Designing a nanobody against a DUF4402 domain-containing protein

The surface that the binder covers is made mostly of β-strands, with stretches of loop alongside, and belongs to a DUF4402 domain-containing protein from Bacteroidota. The binder is a nanobody that meets it with its CDR loops, chiefly CDR3, and part of its framework. Every structure and binding outcome here is predicted, and none is measured.

Target sequence: MKLKCLFAVIMLLLAAQTFRAQGQDMMYVEILNPFNFGKVAVTGWSGSVSIQVANGNFNRLATGDVVLKDVGYYSPATIQISLDKRAKNYKLTQIVPPNQVTLTRQSGSQTITISNITYWPVPNYHLLKHNPLTIYLGGTIQLSDYLTNPGGIYNGTMALTIVYE

Starting nanobody: QVQLQESGGGLVQAGGSLRLSCAASGTTVSDNSMGWYRQAPGKEREFVAAILVNGNTLYADSVKGRFTISRDNAKNTVYLQMNSLKPEDTAVYYCAVLTIIIGARNPKLYWGQGTQVTVSS

Predicted starting complex, target first:
């Protein structure tokens, strides 16, 4: 028996900004795409939606009572890291995402948490001079019902570690 | 606003030890990956050590086994213990925040002012 069949568009955004270090000509980080988990329905008690990124491939998967709607309308979060043209040569050696990030609904006080955050590619000493690096971020959200997890746009910030030489 | 203040530099004989400190304000060192860089006269700034949010550490090959990065969350301070110092370690040492906040209004990469370390032979 279905408890609820809900149509919800869950689009999770990191606020788009171009970032620069003040007083230092170092790195720019640009958000090319927000997380977009697409349209889903919870047909029973609960479930999850994951965006997986691996080896240049993106997949959206559902577990439990979650049904994916409009398959193909989703995206990983996508950021691009570049250098100011006057900056020294830097090699990007490591990226470490947070364990989770909690976002707040733009039109309310509801929150949603993205966990199991992954990324691709591994930077592996990527030389940034004249060679911007695009990073794709995957993650998982847990859904129960529309009242707890209403559709919409969720905003927030994410702490990302970038190690370079 | 985030500020980093390095201290603990000075003149030391080869083979000696120093401990550098980086006091942070406006941010929490345990919530960030923190690093040390150095720049010798006439050379490019180079990576020395990092302590990541998850506690893992990274070291440049030239300092492995001699330098140790650590943090004291209660004092909001990052340390670089430098042992077996060599004249080649002579440089200005900089503390840096390696974590960026994506989606913040005014996210910045932060560096300290630096502290001079001079190793005499």

Residues are numbered sequentially along each chain, without an antibody numbering scheme. All substitutions are in the binder, and target residues are marked as such. Each variant is made from, and compared with, the parent, meaning the best design so far.

1. What happens with Leu52Asp in CDR2 and Thr99Arg in CDR3? Leu52 only grazes the target near its Val96, while Thr99 rests on target Ala159 and hydrogen-bonds to target Thr161. Result: Predicted affinity falls sharply, and no reliable complex emerges. Either new charge may be hard to accommodate against these uncharged residues, but their effects cannot be separated.

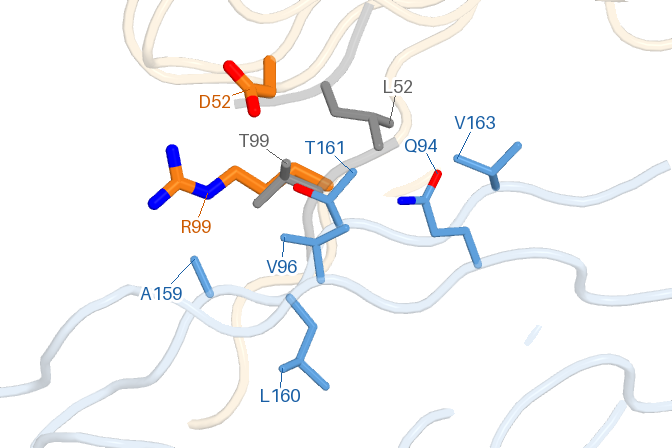
Thr99Arg and Leu52Asp near target Val96, Ala159 and Thr161, with old side chains gray, new ones orange and target residues blue. In every panel, a dashed line is a polar contact in that particular model; the text goes by what most predictions agree on, which may be fewer bonds.

2. How does CDR3 respond to Pro107Ala and Lys108Tyr? Pro107 lies against target Phe19, and Lys108 hydrogen-bonds to target Gln22. Result: Computed binding goes up, and this variant becomes the parent. The pose shifts: Ala107 makes a backbone hydrogen bond with target Met27, and Tyr108 lies against target Gln24 and Met26, although Thr99 loses its hydrogen bond. Proline lacks an amide hydrogen, so replacing it may help strand pairing, but the credit belongs to the pair.

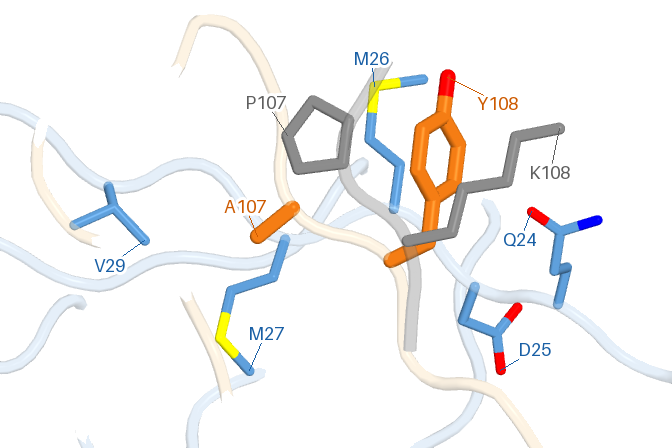
Lys108Tyr and Pro107Ala by target Gln24, Met26 and Met27, with the old binder laid onto the new pose.

3. What about Leu58Arg, Ile100Arg and Leu109Ile together? Leu58, in CDR2, hardly reaches the target. In CDR3, Ile100 contacts target Met27, Leu160 and Ile162, and Leu109 contacts target Met27, Tyr90 and Tyr164. Result: The set is predicted to destabilize the complex severely, leaving no dependable pose. Arginine among the nonpolar neighbours of position 100 is a plausible cause, though it is not tested alone.

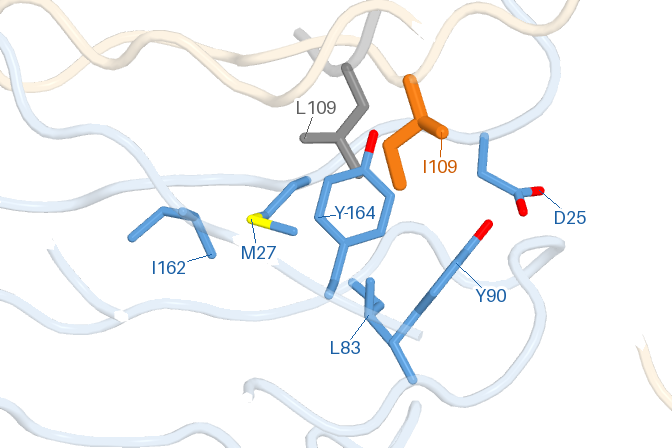
Leu109Ile beside target Met27, Tyr90 and Tyr164.

4. Where do Leu52Asp, Ile102Thr and Asn106Ser lead? Leu52 now touches target Val96. In CDR3, Asn106 touches target Met26, and Ile102 nestles among target Val29, Ile31, Ile79, Met158 and Leu160. Result: Computed binding drops steeply, and the binder cannot be placed with confidence. Threonine would bring less bulk and a hydroxyl to a hydrophobic cluster, although the other substitutions may also contribute.

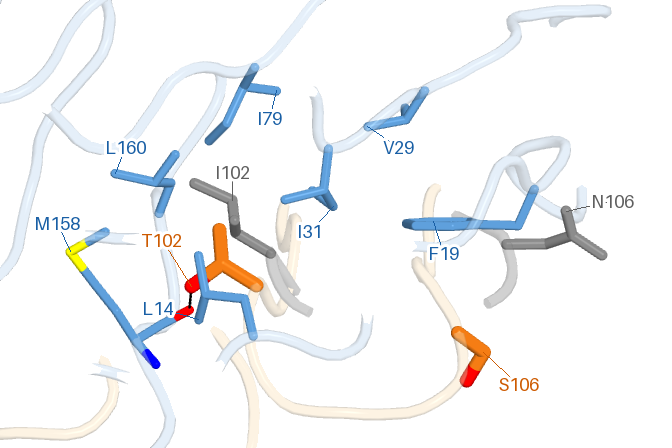
Ile102Thr and Asn106Ser, with target Val29, Ile31, Ile79 and Leu160.

5. What is the effect of Ser33Asn, Ile100Lys and Gly103Met? Ser33, in CDR1, hydrogen-bonds to target Thr161. Ile100 sits against target Met27, Leu160 and Ile162, and Gly103, in CDR3, skims target Ile31 and Thr157. Result: The combination is expected to reduce affinity greatly, and its binding mode is uncertain. A charge at 100 is again suspect, but the larger side chains at 33 and 103 could also crowd the interface.

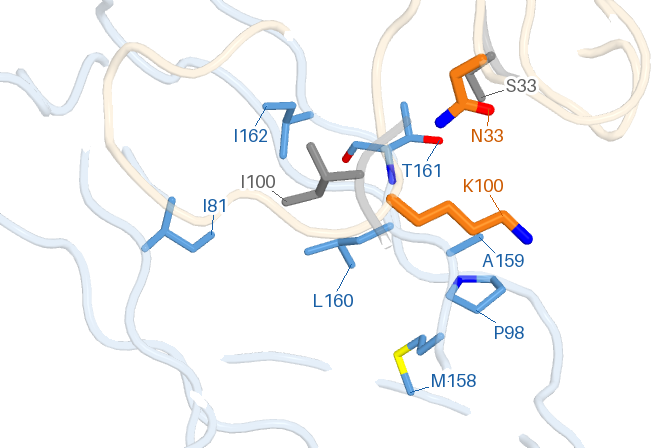
Ile100Lys and Ser33Asn near target Leu160, Thr161 and Ile162, with the variant laid onto the earlier design's pose.

6. What does Leu98His do alone? This CDR3 leucine pairs its backbone with target Ile162 and leans on target Tyr164. Result: Predicted affinity falls a long way, with no credible pose. Histidine can make the same backbone bond, so its flat, polar ring probably suits this spot less well than leucine's flexible hydrocarbon.

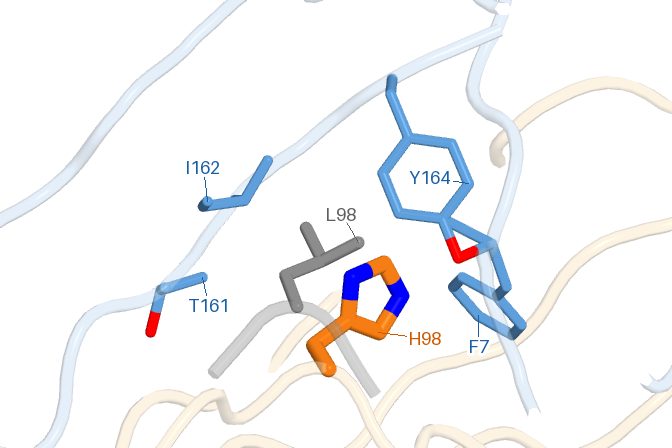
Leu98His near target Thr161, Ile162 and Tyr164.

7. How do Leu98Ile, Ile102Thr and Leu109Tyr fare? Leu98 and Leu109 both touch target Tyr164, and Ile102 occupies the cluster around target Ile31 and Ile79. Result: Computed binding goes down heavily, and no trustworthy complex forms. Each substitution reshapes a hydrophobic contact at a residue whose backbone pairs with the target, so any could be responsible.

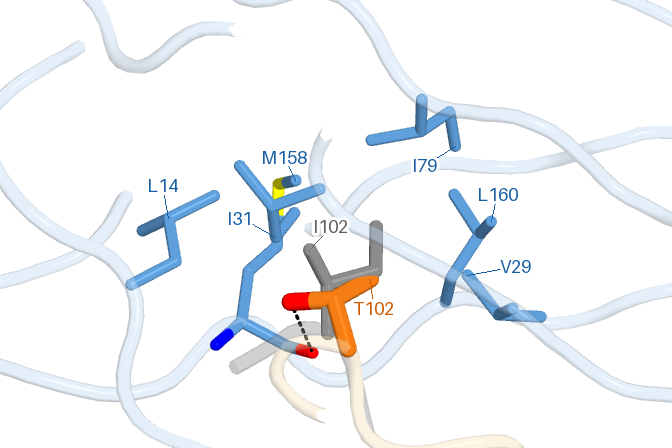
Ile102Thr among target Val29, Ile31, Ile79 and Met158.

8. What difference does the added methyl group of Ser33Thr make? Ser33 touches target Thr161 and hydrogen-bonds to it. Result: It is predicted to destabilize the complex. Thr33 keeps the hydrogen bond, but the pose shifts, separating Leu98 from target Tyr164 and framework Arg45 from target Tyr90. The extra bulk may nudge the binder out of position.

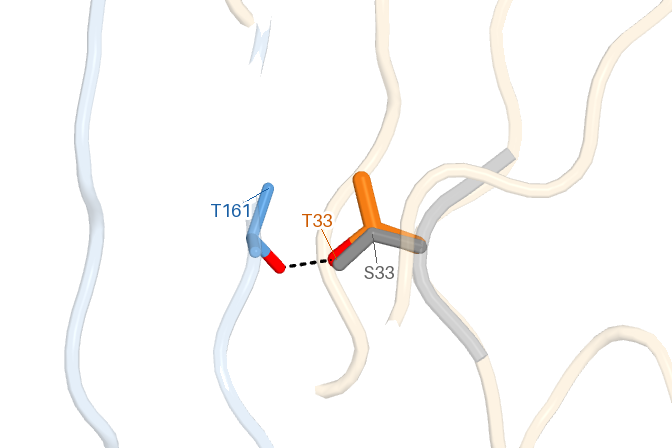
Ser33Thr next to target Thr161.

9. And Leu109Ile by itself? Leu109 pairs its backbone with target Asp25 and fits against target Met27, Tyr90 and Tyr164. Result: Predicted affinity falls. Ile109 retains all these contacts and also packs against target Asp25, so the contacts do not explain the decline. Branching nearer the backbone may make for a less comfortable fit.

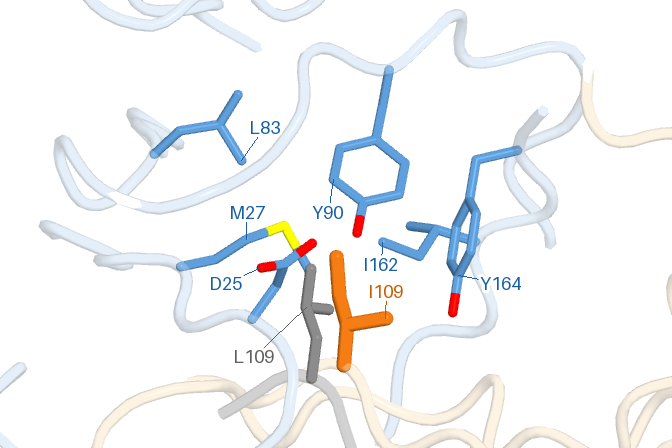
Leu109Ile with target Asp25, Met27, Tyr90 and Tyr164.

10. What comes of Val97Thr, Ile100Leu and Tyr110Ile, all in CDR3? Val97 brushes target Tyr164, Ile100 contacts target Met27, Leu160 and Ile162, and Tyr110 rests on target Gln24. Result: They are expected to enhance affinity, and all are carried into the new parent. The backbone of Thr97 hydrogen-bonds to target Tyr164, Leu100 reaches target Val29 and Ile81, and Ile110 makes only glancing contact. Framework Val2 and Phe47 gain backbone hydrogen bonds to target Gln22 and Glu165, respectively. Better hydrophobic filling at 100 may help, but no substitution is isolated.

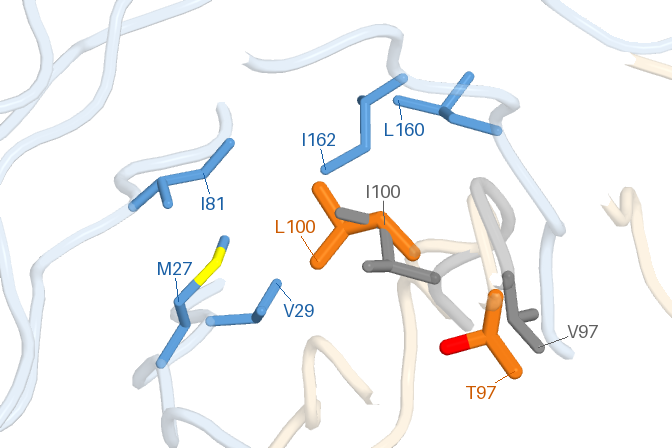
Ile100Leu and Val97Thr, with target Met27, Val29, Ile81 and Ile162.

11. What follows from Leu98Ile, Leu109Ala and Ile110Tyr? Leu98 now lies against target Ile162 and Val163, Leu109 against target Met27, Tyr90 and Tyr164, and Ile110 loosely beside target Gln24. Result: Computed binding plunges, and the prediction settles on no convincing pose. Alanine would remove most of the packing at 109, though the reshaped 98 and restored tyrosine may matter too.

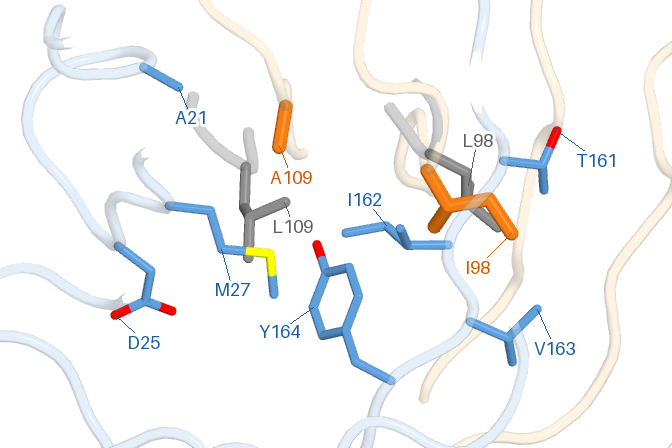
Leu98Ile and Leu109Ala near target Met27, Ile162, Val163 and Tyr164.

12. How does an aromatic ring behave in Leu109Phe? Leu109 has two tyrosines, target Tyr90 and Tyr164, as neighbours, along with target Met27. Result: The substitution is predicted to destabilize the complex greatly. Phe109 keeps the backbone pairing but trades target Tyr90 for target Ile162, and framework Val2 and Leu4 lose their hydrogen bonds to target Gln22. Together with variant 9, this suggests that shape matters here as well as hydrophobicity.

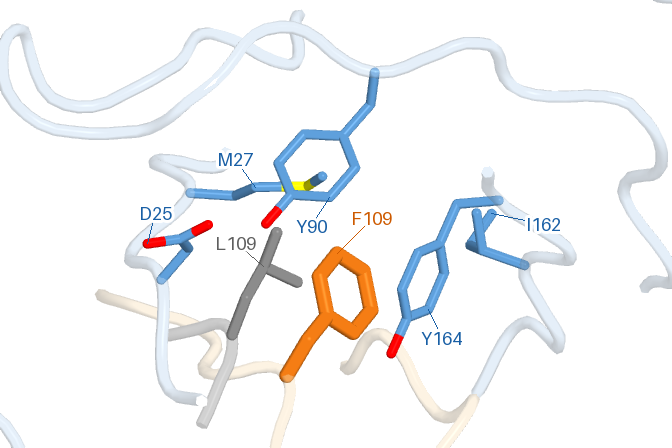
Leu109Phe with target Met27, Tyr90, Ile162 and Tyr164.

13. What does Leu52Thr change in CDR2? Leu52 contacts target Val96 and Thr161. Result: Predicted affinity rises, and Thr52 is kept in the parent. It still touches target Thr161, while Leu58 takes over the contact with target Val96. A smaller, neutral side chain may let CDR2 settle better. Aspartate is also small, but it is charged and appears only in combinations.

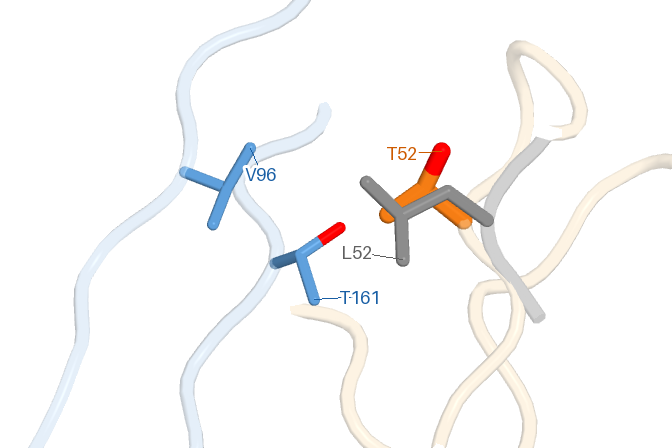
Leu52Thr beside target Val96 and Thr161.

14. What about Val53Pro, next door? Val53 makes no lasting contact with the target. Result: Computed binding is essentially unchanged, and the parent stays. Pro53 makes no lasting contact either, and the loop apparently tolerates its more rigid backbone.

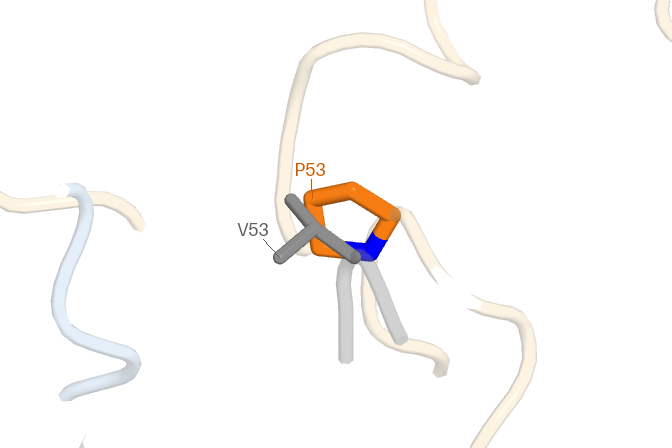
Val53Pro, with no target residue close enough to be drawn.

15. How do Leu100Ile and Leu109Asn combine? Leu100 touches target Val29, Ile81, Leu160 and Ile162, while Leu109 sits against target Met27, Tyr90 and Tyr164. Result: Predicted affinity falls drastically. The pose shifts, and Ile100 no longer packs against target Ile81 or Leu160. Asn109 hydrogen-bonds to target Tyr164 but loses the leucine's packing and backbone pairing. Framework Arg45 gains a salt bridge with target Asp25, yet these polar gains apparently cannot repay the losses, which include framework hydrogen bonds.

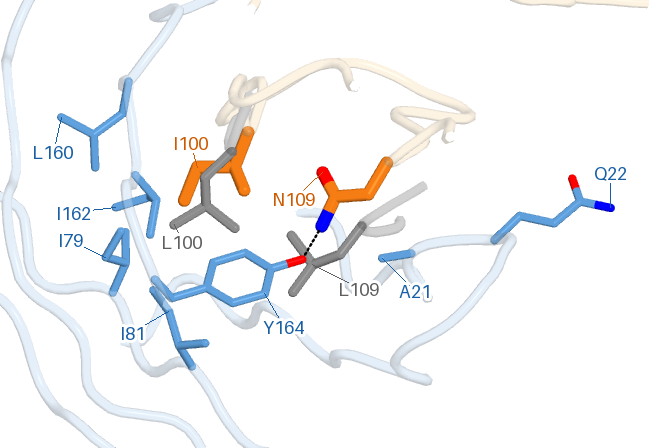
Leu100Ile and Leu109Asn near target Ile81, Leu160, Ile162 and Tyr164.

16. What do Asn54Thr, Leu58Tyr and Ile110Thr bring? In CDR2, Asn54 touches target Asn99 and Leu58 touches target Val96, while Ile110 rests on target Gln22. Result: They are expected to reduce affinity substantially. Tyr58 keeps its contact and Thr110 adds a hydrogen bond to target Gln24, but Thr54 loses touch with the target. Leu98 also stops packing against target Ile162 and Val163, which may matter, though the responsible substitution is unclear.

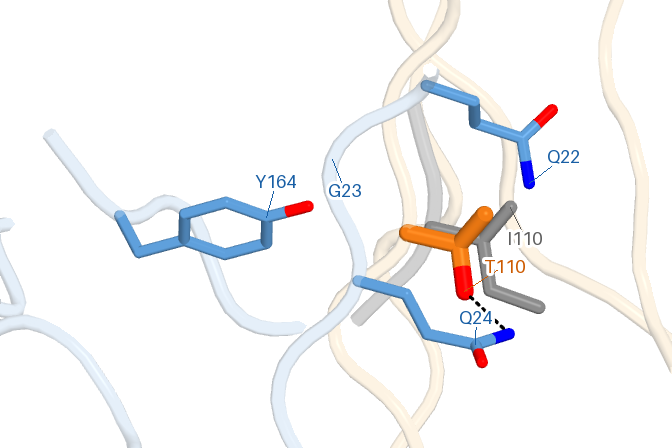
Ile110Thr by target Gln22, Gly23 and Gln24.

17. What if an aromatic ring changes position, through Tyr108Ala and Ile110Phe? Tyr108 lies on target Met26, and Ile110 on target Gln22. Result: Computed binding goes down. Ala108 makes only faint contacts, Phe110 touches target Gln22 and Gly23, and Val2 and Leu4 lose their hydrogen bonds to target Gln22. The new ring seems not to compensate for the old one, and may itself disturb the framework contacts.

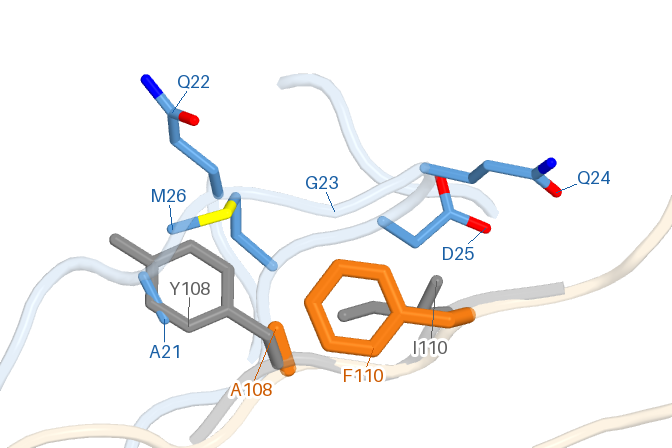
Tyr108Ala and Ile110Phe beside target Gln22, Gly23 and Met26.

18. How do Ile102Glu and Asn106Leu turn out? Ile102 sits among target Ile31, Ile79, Met158 and Leu160, pairing its backbone with that methionine, and Asn106 touches target Met26 and Tyr28. Result: The pair is predicted to destabilize the complex severely. Glu102 loses both the cluster and the pairing, merely grazing target Thr157, while Leu106 retains only target Tyr28. The cost of burying a carboxylate is the likeliest explanation, although it is not isolated.

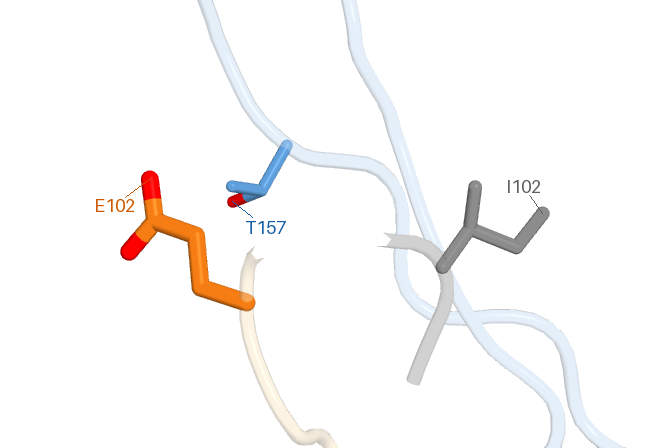
Ile102Glu near target Thr157, with the old binder laid onto the new pose.

The best design overall is variant 13, which carries Leu52Thr, Val97Thr, Ile100Leu, Pro107Ala, Lys108Tyr and Tyr110Ile. Its predicted binding is far stronger than that of the starting nanobody, and its interface is modelled with confidence.

Final nanobody: QVQLQESGGGLVQAGGSLRLSCAASGTTVSDNSMGWYRQAPGKEREFVAAITVNGNTLYADSVKGRFTISRDNAKNTVYLQMNSLKPEDTAVYYCATLTLIIGARNAYLIWGQGTQVTVSS

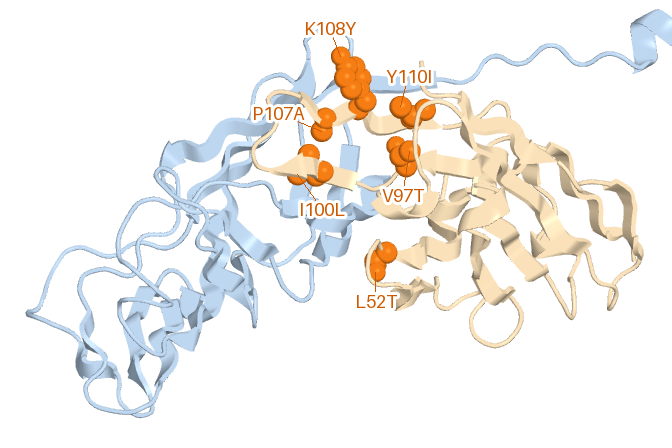
The whole final complex, with the target pale blue, the binder pale orange and side chains that differ from the start as orange spheres.

What, then, does this target want? The predictions favor a CDR3 that pairs with two target strands. Binder residues 98, 100 and 102 make backbone bonds to target Ile162, Leu160 and Met158, and binder residues 105, 107 and 109 to target Val29, Met27 and Asp25. Aliphatic side chains support this arrangement: leucine at 98, 100 and 109, and isoleucine at 102. Single substitutions give the firmest evidence for 98 and 109, while the case for 100 and 102 rests on combinations.

Around this core, the predictions favor small, neutral residues facing target Thr161, namely binder Ser33 and Thr52. They also favor binder Ala107 with Tyr108, and Thr97 with Leu100 and Ile110, each as a group, while position 53 tolerates proline. They disfavor histidine at 98, extra bulk at 33, even conservative reshaping of Leu109, and combinations that put charged or polar groups at 100 or 102, where the target offers a hydrophobic surface.